The site on this target, an HPt domain-containing protein from Bacteroidia, poses a problem of mixed chemistry. Its helices present hydrophobic side chains beside polar and charged ones, so a binder must cover the former without stranding the latter away from water.

Target sequence (possibly one domain of the protein): MAYTDLNYLRNVTGGESEIIREMIELFISQIPEFSENMNNFLAEKKFLELGKEAHKAKSSVLVVGMEQLAKDLKTLQLLTLDGKGEETYADYVKEFDKQCNAAVDELKLELEKL

Starting design, an 89-residue minibinder: NERERRRERRRETLKRLIELAEDLIDDGGNLDLAEKLLRIIGRLIKELEEEVEEEEEEEEEEEEELEEEFFSFAREYPSLLDMFRERQQ

This is the structural model for those sequences.
Amino acid sequence: MAYTDLNYLRNVTGGESEIIREMIELFISQIPEFSENMNNFLAEKKFLELGKEAHKAKSSVLVVGMEQLAKDLKTLQLLTLDGKGEETYADYVKEFDKQCNAAVDELKLELEKL
Amino acid sequence: NERERRRERRRETLKRLIELAEDLIDDGGNLDLAEKLLRIIGRLIKELEEEVEEEEEEEEEEEEELEEEFFSFAREYPSLLDMFRERQQ
Repeated sequence: MAYTDLNYLRNVTGGESEIIREMIELFISQIPEFSENMNNFLAEKKFLELGKEAHKAKSSVLVVGMEQLAKDLKTLQLLTLDGKGEETYADYVKEFDKQCNAAVDELKLELEKL
Repeated sequence: NERERRRERRRETLKRLIELAEDLIDDGGNLDLAEKLLRIIGRLIKELEEEVEEEEEEEEEEEEELEEEFFSFAREYPSLLDMFRERQQ
């Protein structure tokens, strides 16, 4: 799997497939909302709200092992709190969408193997 | 036994899920995820309790079957039954 790493999830769930399935399905269901919110906040220049959404999404992507994306989301959050680096926010949101769409595709295949 | 080992593994899983939910609540950012975890935890606890109750019922049925077999055998040997009663007093 190129974008996700399920080792943490397998450990915290004791390897129980039903629980793993539920956690993956929850992640997949959250991504459209995160994406819509981040893109709307960016377009409306609601940058503090964008940072709060990034913080929320960080927790979810960590569950499926997306560690570098989680670090990027933390960086975005801190930038919005400082009011700095506004020119980079769009790139952060675009990368979030790209990686999470790819992760959803990977995880849907993993669900079939459960 | 194997049933008890499975229940112990389930209890360990519950501890880990509870710790994750507590971390999410303390962090405060993703309370929706924390709420979903708490619902999963509650369901797993209920399933564990139901498994224990079912095992207790199975054990009671086995004891009743053994008693019926003994008394069926003892009806053919009344003197053995009398001896057994005397020794239990």

All structures and outcomes were computed, not measured. Each round was compared with the parent, the best design so far, and its replacements were carried forward only where stated. Residues belong to the binder unless assigned to the target.

## Round 1: p.Leu33Asn

Leu33, in helix 2, packed against target Leu26 and Ser59. With asparagine there, predicted binding was far weaker, and no reliable pose emerged. A polar amide was probably a poor substitute for leucine against a partly hydrophobic surface.

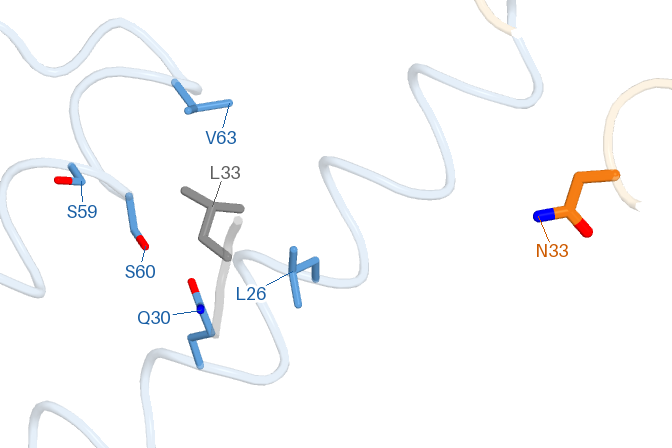
p.Leu33Asn overlaid on the parent's pose near target Leu26 and Ser59, with the old side chain gray, the new one orange and target residues blue. These views use one predicted model apiece and draw its polar contacts as dashes; some don't hold up in repeat predictions, and the text doesn't count them.

## Round 2: p.Asn30Gln

The loop residue Asn30 lay against target Lys56 and Ser59, hydrogen bonding to target Ser60 and the target Lys56 backbone. The modelled interface deteriorated sharply, leaving the binder's placement uncertain. Glutamine retained the amide, but its extra methylene may have pushed that group past its partners.

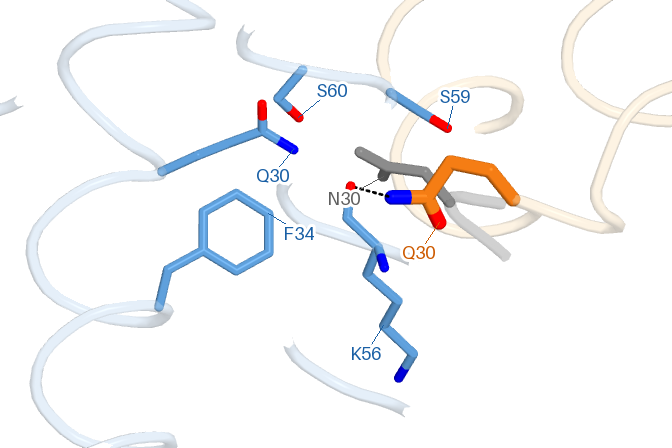
p.Asn30Gln with target Lys56, Ser59 and Ser60.

## Round 3: p.Arg16Phe/p.Leu20Val

In helix 1, Arg16 rested on target Val12, while Leu20 grazed target Tyr8 and Met23. The pair was computed to be highly unfavorable. Without a dependable pose, the effects of adding a ring and shortening the leucine could not be separated.

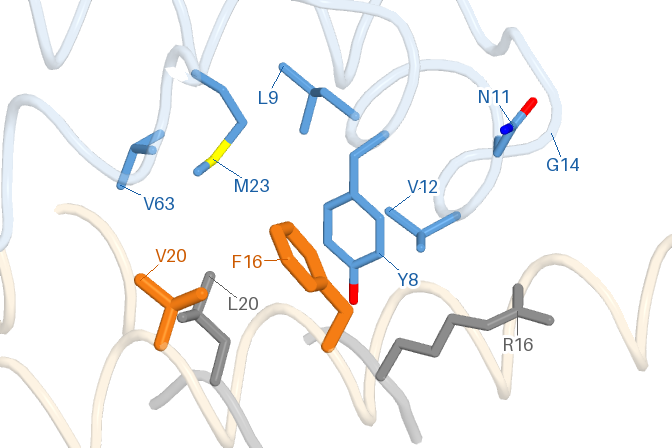
p.Arg16Phe/p.Leu20Val with target Tyr8, Val12 and Met23.

## Round 4: p.Asn30Glu

Asn30, the loop's link to target Ser60 and the target Lys56 backbone, became glutamate. The modelled interaction got much weaker, with no convincing arrangement. Glutamate is as long as glutamine and cannot donate hydrogen bonds, so both results suggested a need for a short amide.

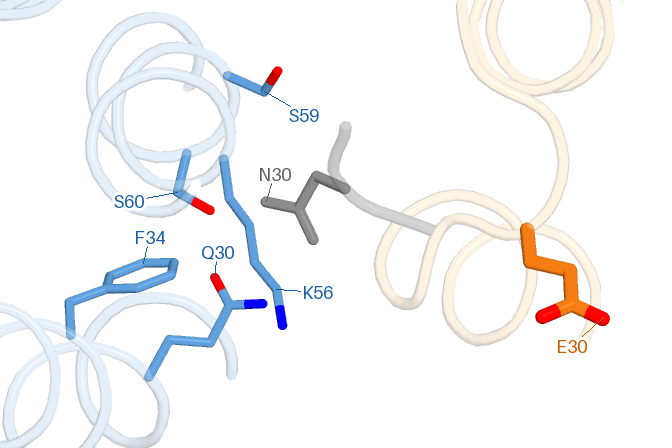
p.Asn30Glu overlaid on the parent's pose near target Lys56, Ser59 and Ser60.

## Round 5: p.Thr13Gln/p.Arg43Lys

Thr13 in helix 1 touched the target's own Thr13, and Arg43 in helix 2 formed a salt bridge with target Glu22. Predicted binding was weaker. Gln13 kept its packing and added a hydrogen bond to the target Thr13 backbone, but Lys43 found no steady partner, and Ile40 left target Glu22. Losing the salt bridge may have outweighed the gains.

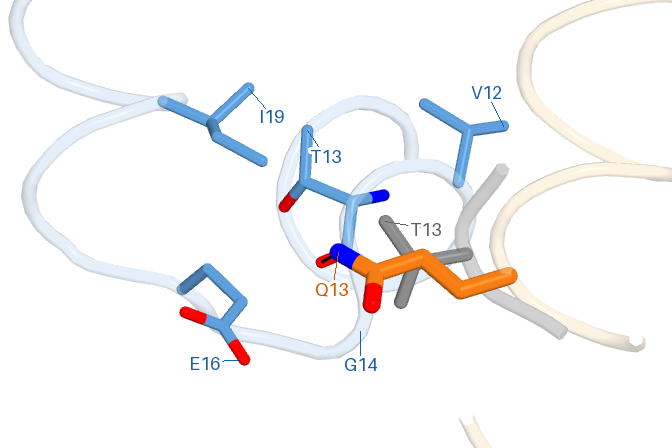
p.Thr13Gln with target Val12, Thr13 and Gly14.

## Round 6: p.Arg16Gln/p.Lys36Phe/p.Leu44Val

Arg16 contacted target Val12, while in helix 2 Lys36 lay on target Leu26 and Leu44 on target Ile19. The modelled interface deteriorated. Gln16 stayed on target Val12, and Phe36 spread across target Glu22, Met23 and Leu26, but Val44 hardly reached target Ile19. The shorter side chain, or a lost positive charge beside target Glu22, could have been responsible.

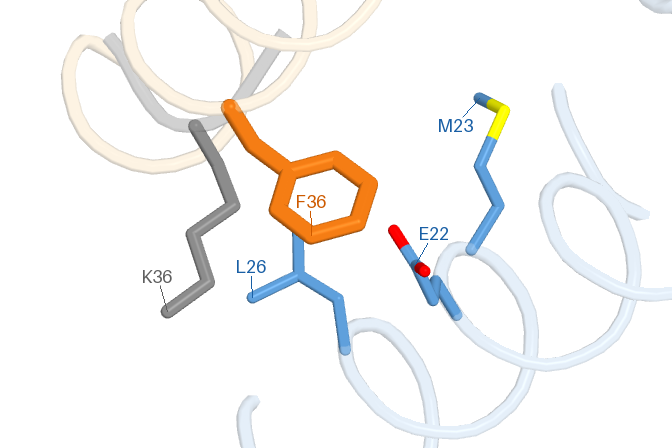
p.Lys36Phe with target Glu22, Met23 and Leu26.

## Round 7: p.Thr13Gly/p.Lys36Arg

Thr13 and Lys36 packed against target Thr13 and Leu26, respectively. These replacements were computed to be strongly unfavorable, and the complex could not be placed reliably. Glycine removes a side chain and tends to loosen helices, a plausible cause, though arginine was not tested alone.

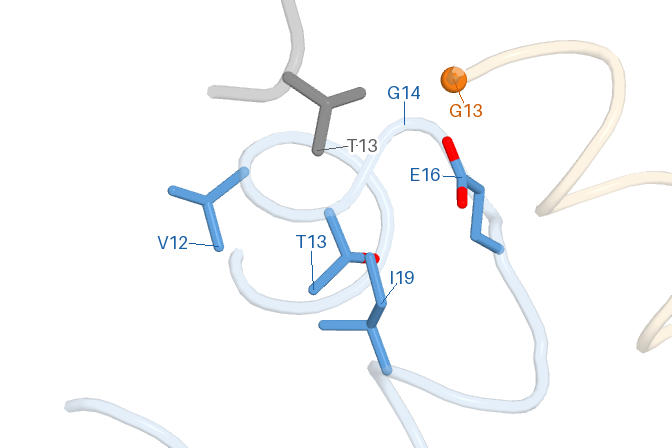
p.Thr13Gly overlaid on the parent's pose near target Val12, Thr13 and Gly14.

## Round 8: p.Leu37Trp/p.Ile40Glu

Along helix 2, Leu37 met target Met23 and Ile40 met target Glu22. Predicted binding became far weaker, with no trustworthy pose. Tryptophan may have crowded the methionine, and the new carboxylate may have repelled the target's glutamate.

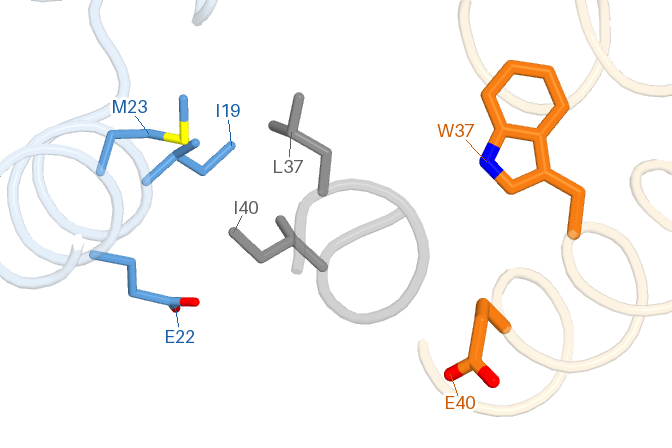
p.Leu37Trp/p.Ile40Glu overlaid on the parent's pose near target Ile19, Glu22 and Met23.

## Round 9: p.Arg16Tyr

Arg16, which lay on target Val12, was replaced alone. The modelled interaction got weaker. Yet Tyr16 kept that contact, Ile40 reached target Ile19, and hydrogen bonds appeared from Thr13 to the target Gly14 backbone and from Asn30 to target Gln30. The contacts did not explain the decline.

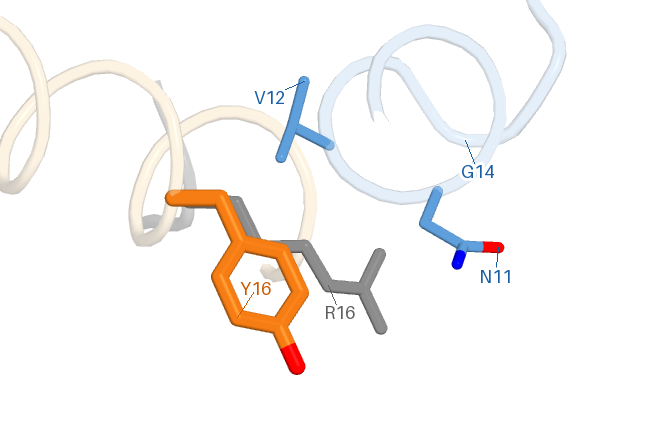
p.Arg16Tyr with target Asn11, Val12 and Gly14.

## Round 10: p.Arg43Ile/p.Leu44Ala

Arg43 paired with target Glu22, and neighboring Leu44 covered target Ile19. The modelled interface deteriorated severely and had no well-defined geometry. Removing both a complementary charge and hydrophobic bulk probably loosened this end of helix 2.

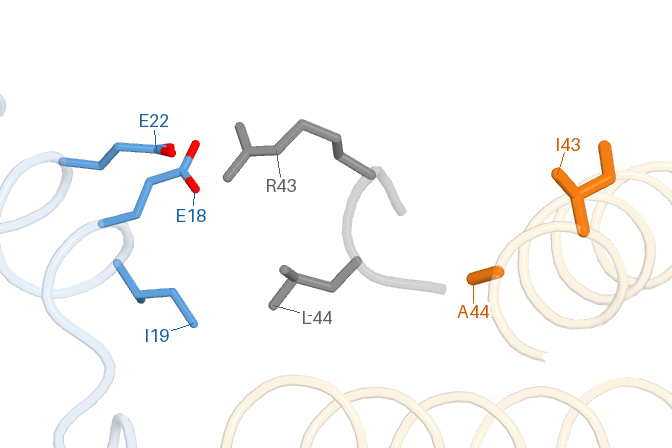
p.Arg43Ile/p.Leu44Ala overlaid on the parent's pose near target Ile19 and Glu22.

## Round 11: p.Leu20His/p.Leu37Ala

Leu20 brushed target Tyr8 and Met23, and Leu37 packed against the same methionine. The combination was computed to be very unfavorable, yielding no credible pose. A more polar ring and a lone methyl group may together have left target Met23 poorly covered.

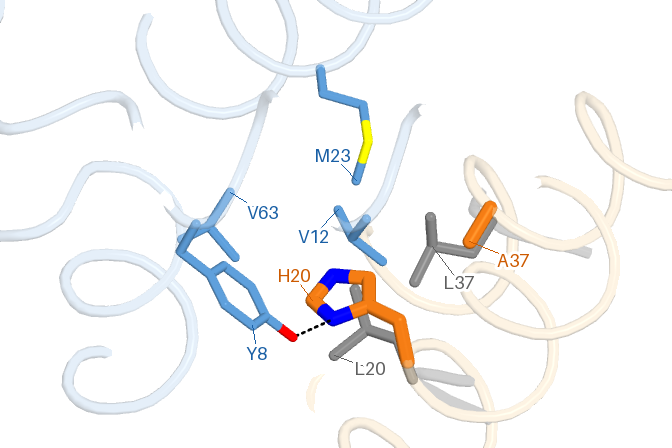
p.Leu20His/p.Leu37Ala with target Tyr8, Val12 and Met23.

## Round 12: p.Leu17Tyr/p.Ile40Met

Leu17 in helix 1 lightly touched target Val12 and Ile19, while Ile40 leaned on target Glu22. Predicted binding was much weaker, and the binder's position was unresolved. Both new side chains had hydrophobic character, so shape may have been the difficulty.

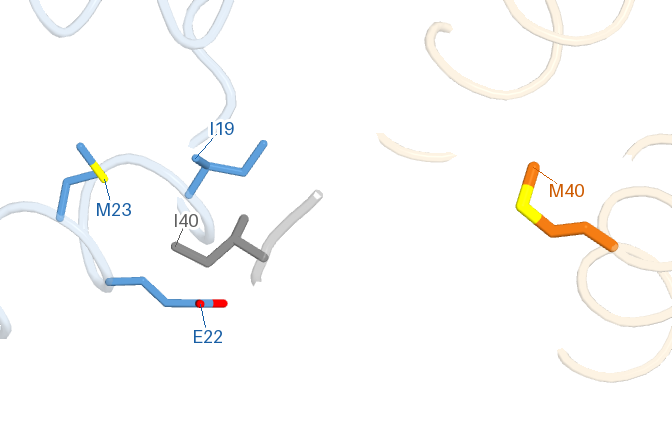
p.Ile40Met overlaid on the parent's pose near target Ile19, Glu22 and Met23.

## Round 13: p.Arg10Lys/p.Arg85Ile

Arg10 in helix 1 packed and formed a salt bridge with target Glu16, whereas Arg85 in helix 4 had no lasting target contact. The modelled interface improved, and this variant became the parent. Neither new residue steadily touched the target, but Leu17 settled on target Val12, Leu33 reached target Met23, and Asn30 hydrogen bonded to target Gln30. The salt bridge appeared dispensable, and the benefit was probably indirect.

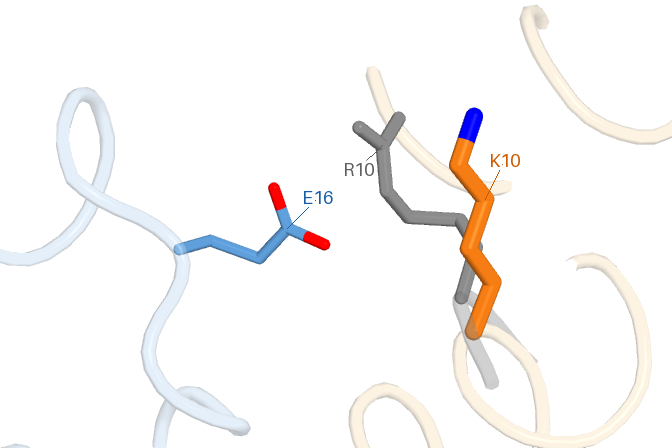
p.Arg10Lys with target Glu16.

## Round 14: p.Leu31Asp

Leu31, at the start of helix 2, made no persistent contact with the target. With aspartate, the modelled interaction got stronger, and the replacement was carried forward. Asp31 also stayed clear, but the Gly28 backbone hydrogen bonded to target His55. Asn30 traded packing on target Ser59 for a hydrogen bond, and Leu33 left target Met23. Aspartate often stabilizes the first turn of a helix and may have steadied the adjoining loop.

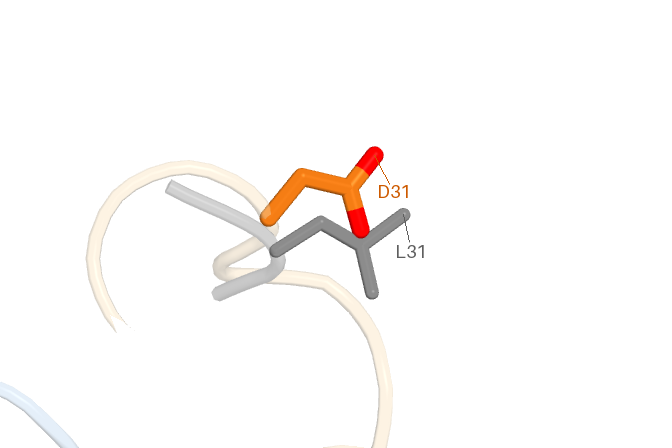
p.Leu31Asp, with no target residue near enough to draw.

## Round 15: p.Leu33Phe/p.Ile40Tyr

In the new parent, Leu33 packed on target Leu26 and Ser59, and Ile40 on target Ile19 and Met23. The modelled interface deteriorated greatly, and no secure pose remained. Either ring may have been too bulky for a space that suited a branched aliphatic side chain.

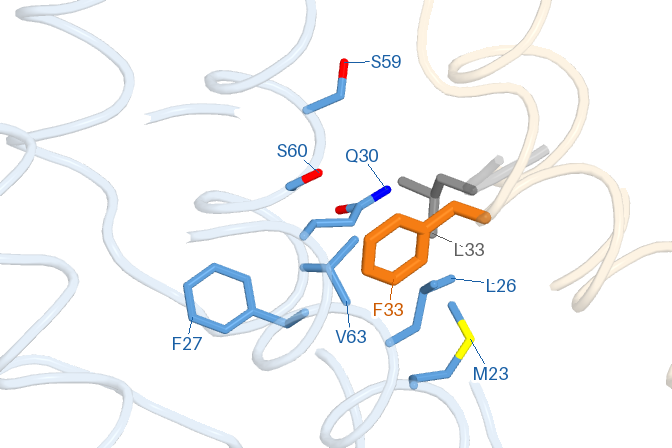
p.Leu33Phe with target Met23, Leu26, Ser59 and Val63.

## Round 16: p.Arg16Asn/p.Leu20Tyr/p.Glu60Asp

Arg16 hydrogen bonded to the target Asn11 backbone and, like Leu20, touched target Val12. Glu60, in a loop, had no steady target partner. Predicted binding was stronger, and the replacements were kept. Asn16 retained only the packing, Tyr20 contacted both target Tyr8 and Val12, and Asp32 gained a salt bridge with target Lys56. The ring's wider coverage may have helped, although no replacement was isolated.

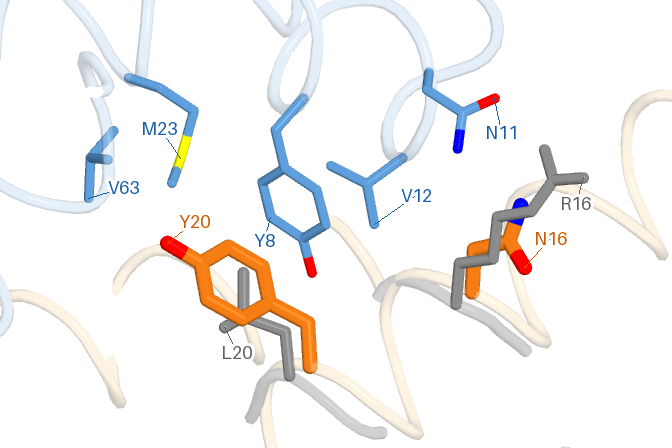
p.Leu20Tyr/p.Arg16Asn with target Tyr8, Asn11 and Val12.

## The final design and the target's preferences

The best design overall carried p.Arg10Lys/p.Arg16Asn/p.Leu20Tyr/p.Leu31Asp/p.Glu60Asp/p.Arg85Ile. Its interface was modelled with confidence, and predicted binding was far stronger than at the start.

Final sequence: NERERRRERKRETLKNLIEYAEDLIDDGGNDDLAEKLLRIIGRLIKELEEEVEEEEEEEDEEEEELEEEFFSFAREYPSLLDMFIERQQ

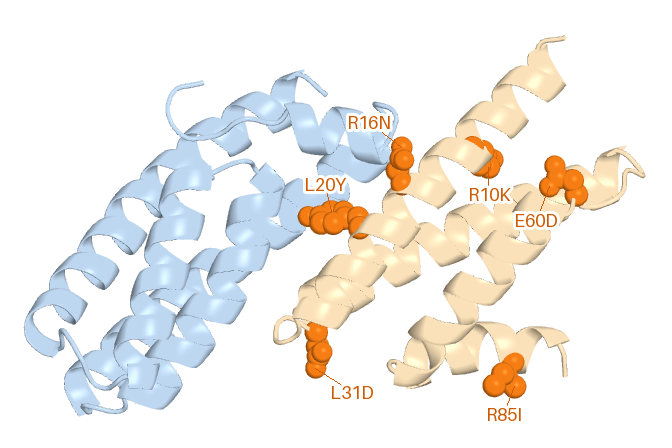
The whole final complex, with the target pale blue, the binder pale orange and side chains that differ from the start as orange spheres.

The predictions favored a short amide at position 30, hydrogen bonding to target Gln30, Ser59, Ser60 and the target Lys56 backbone. Nearby, the backbone of Asp27 and Gly28 engaged target His55, supported, it seemed, by aspartate at 31.

They also favored medium aliphatic side chains along helix 2: Leu33 on target Leu26, Ser59 and Val63, Leu37 on target Met23, and Ile40 on target Ile19 and Met23. Charges complemented this strip, with Lys36 and Arg43 pairing with target Glu22, and Asp32 with target Lys56. In helix 1, Asn16, Leu17 and Tyr20 covered target Val12, and the tyrosine also reached target Tyr8.

The clearest changes to avoid, by these predictions, were a longer side chain at 30, a polar one at 33 and tyrosine at 16. Combined replacements argued more tentatively against rings at 33, 37 or 40, an acid at 40, shrinking 37 or 44, and giving up Arg43.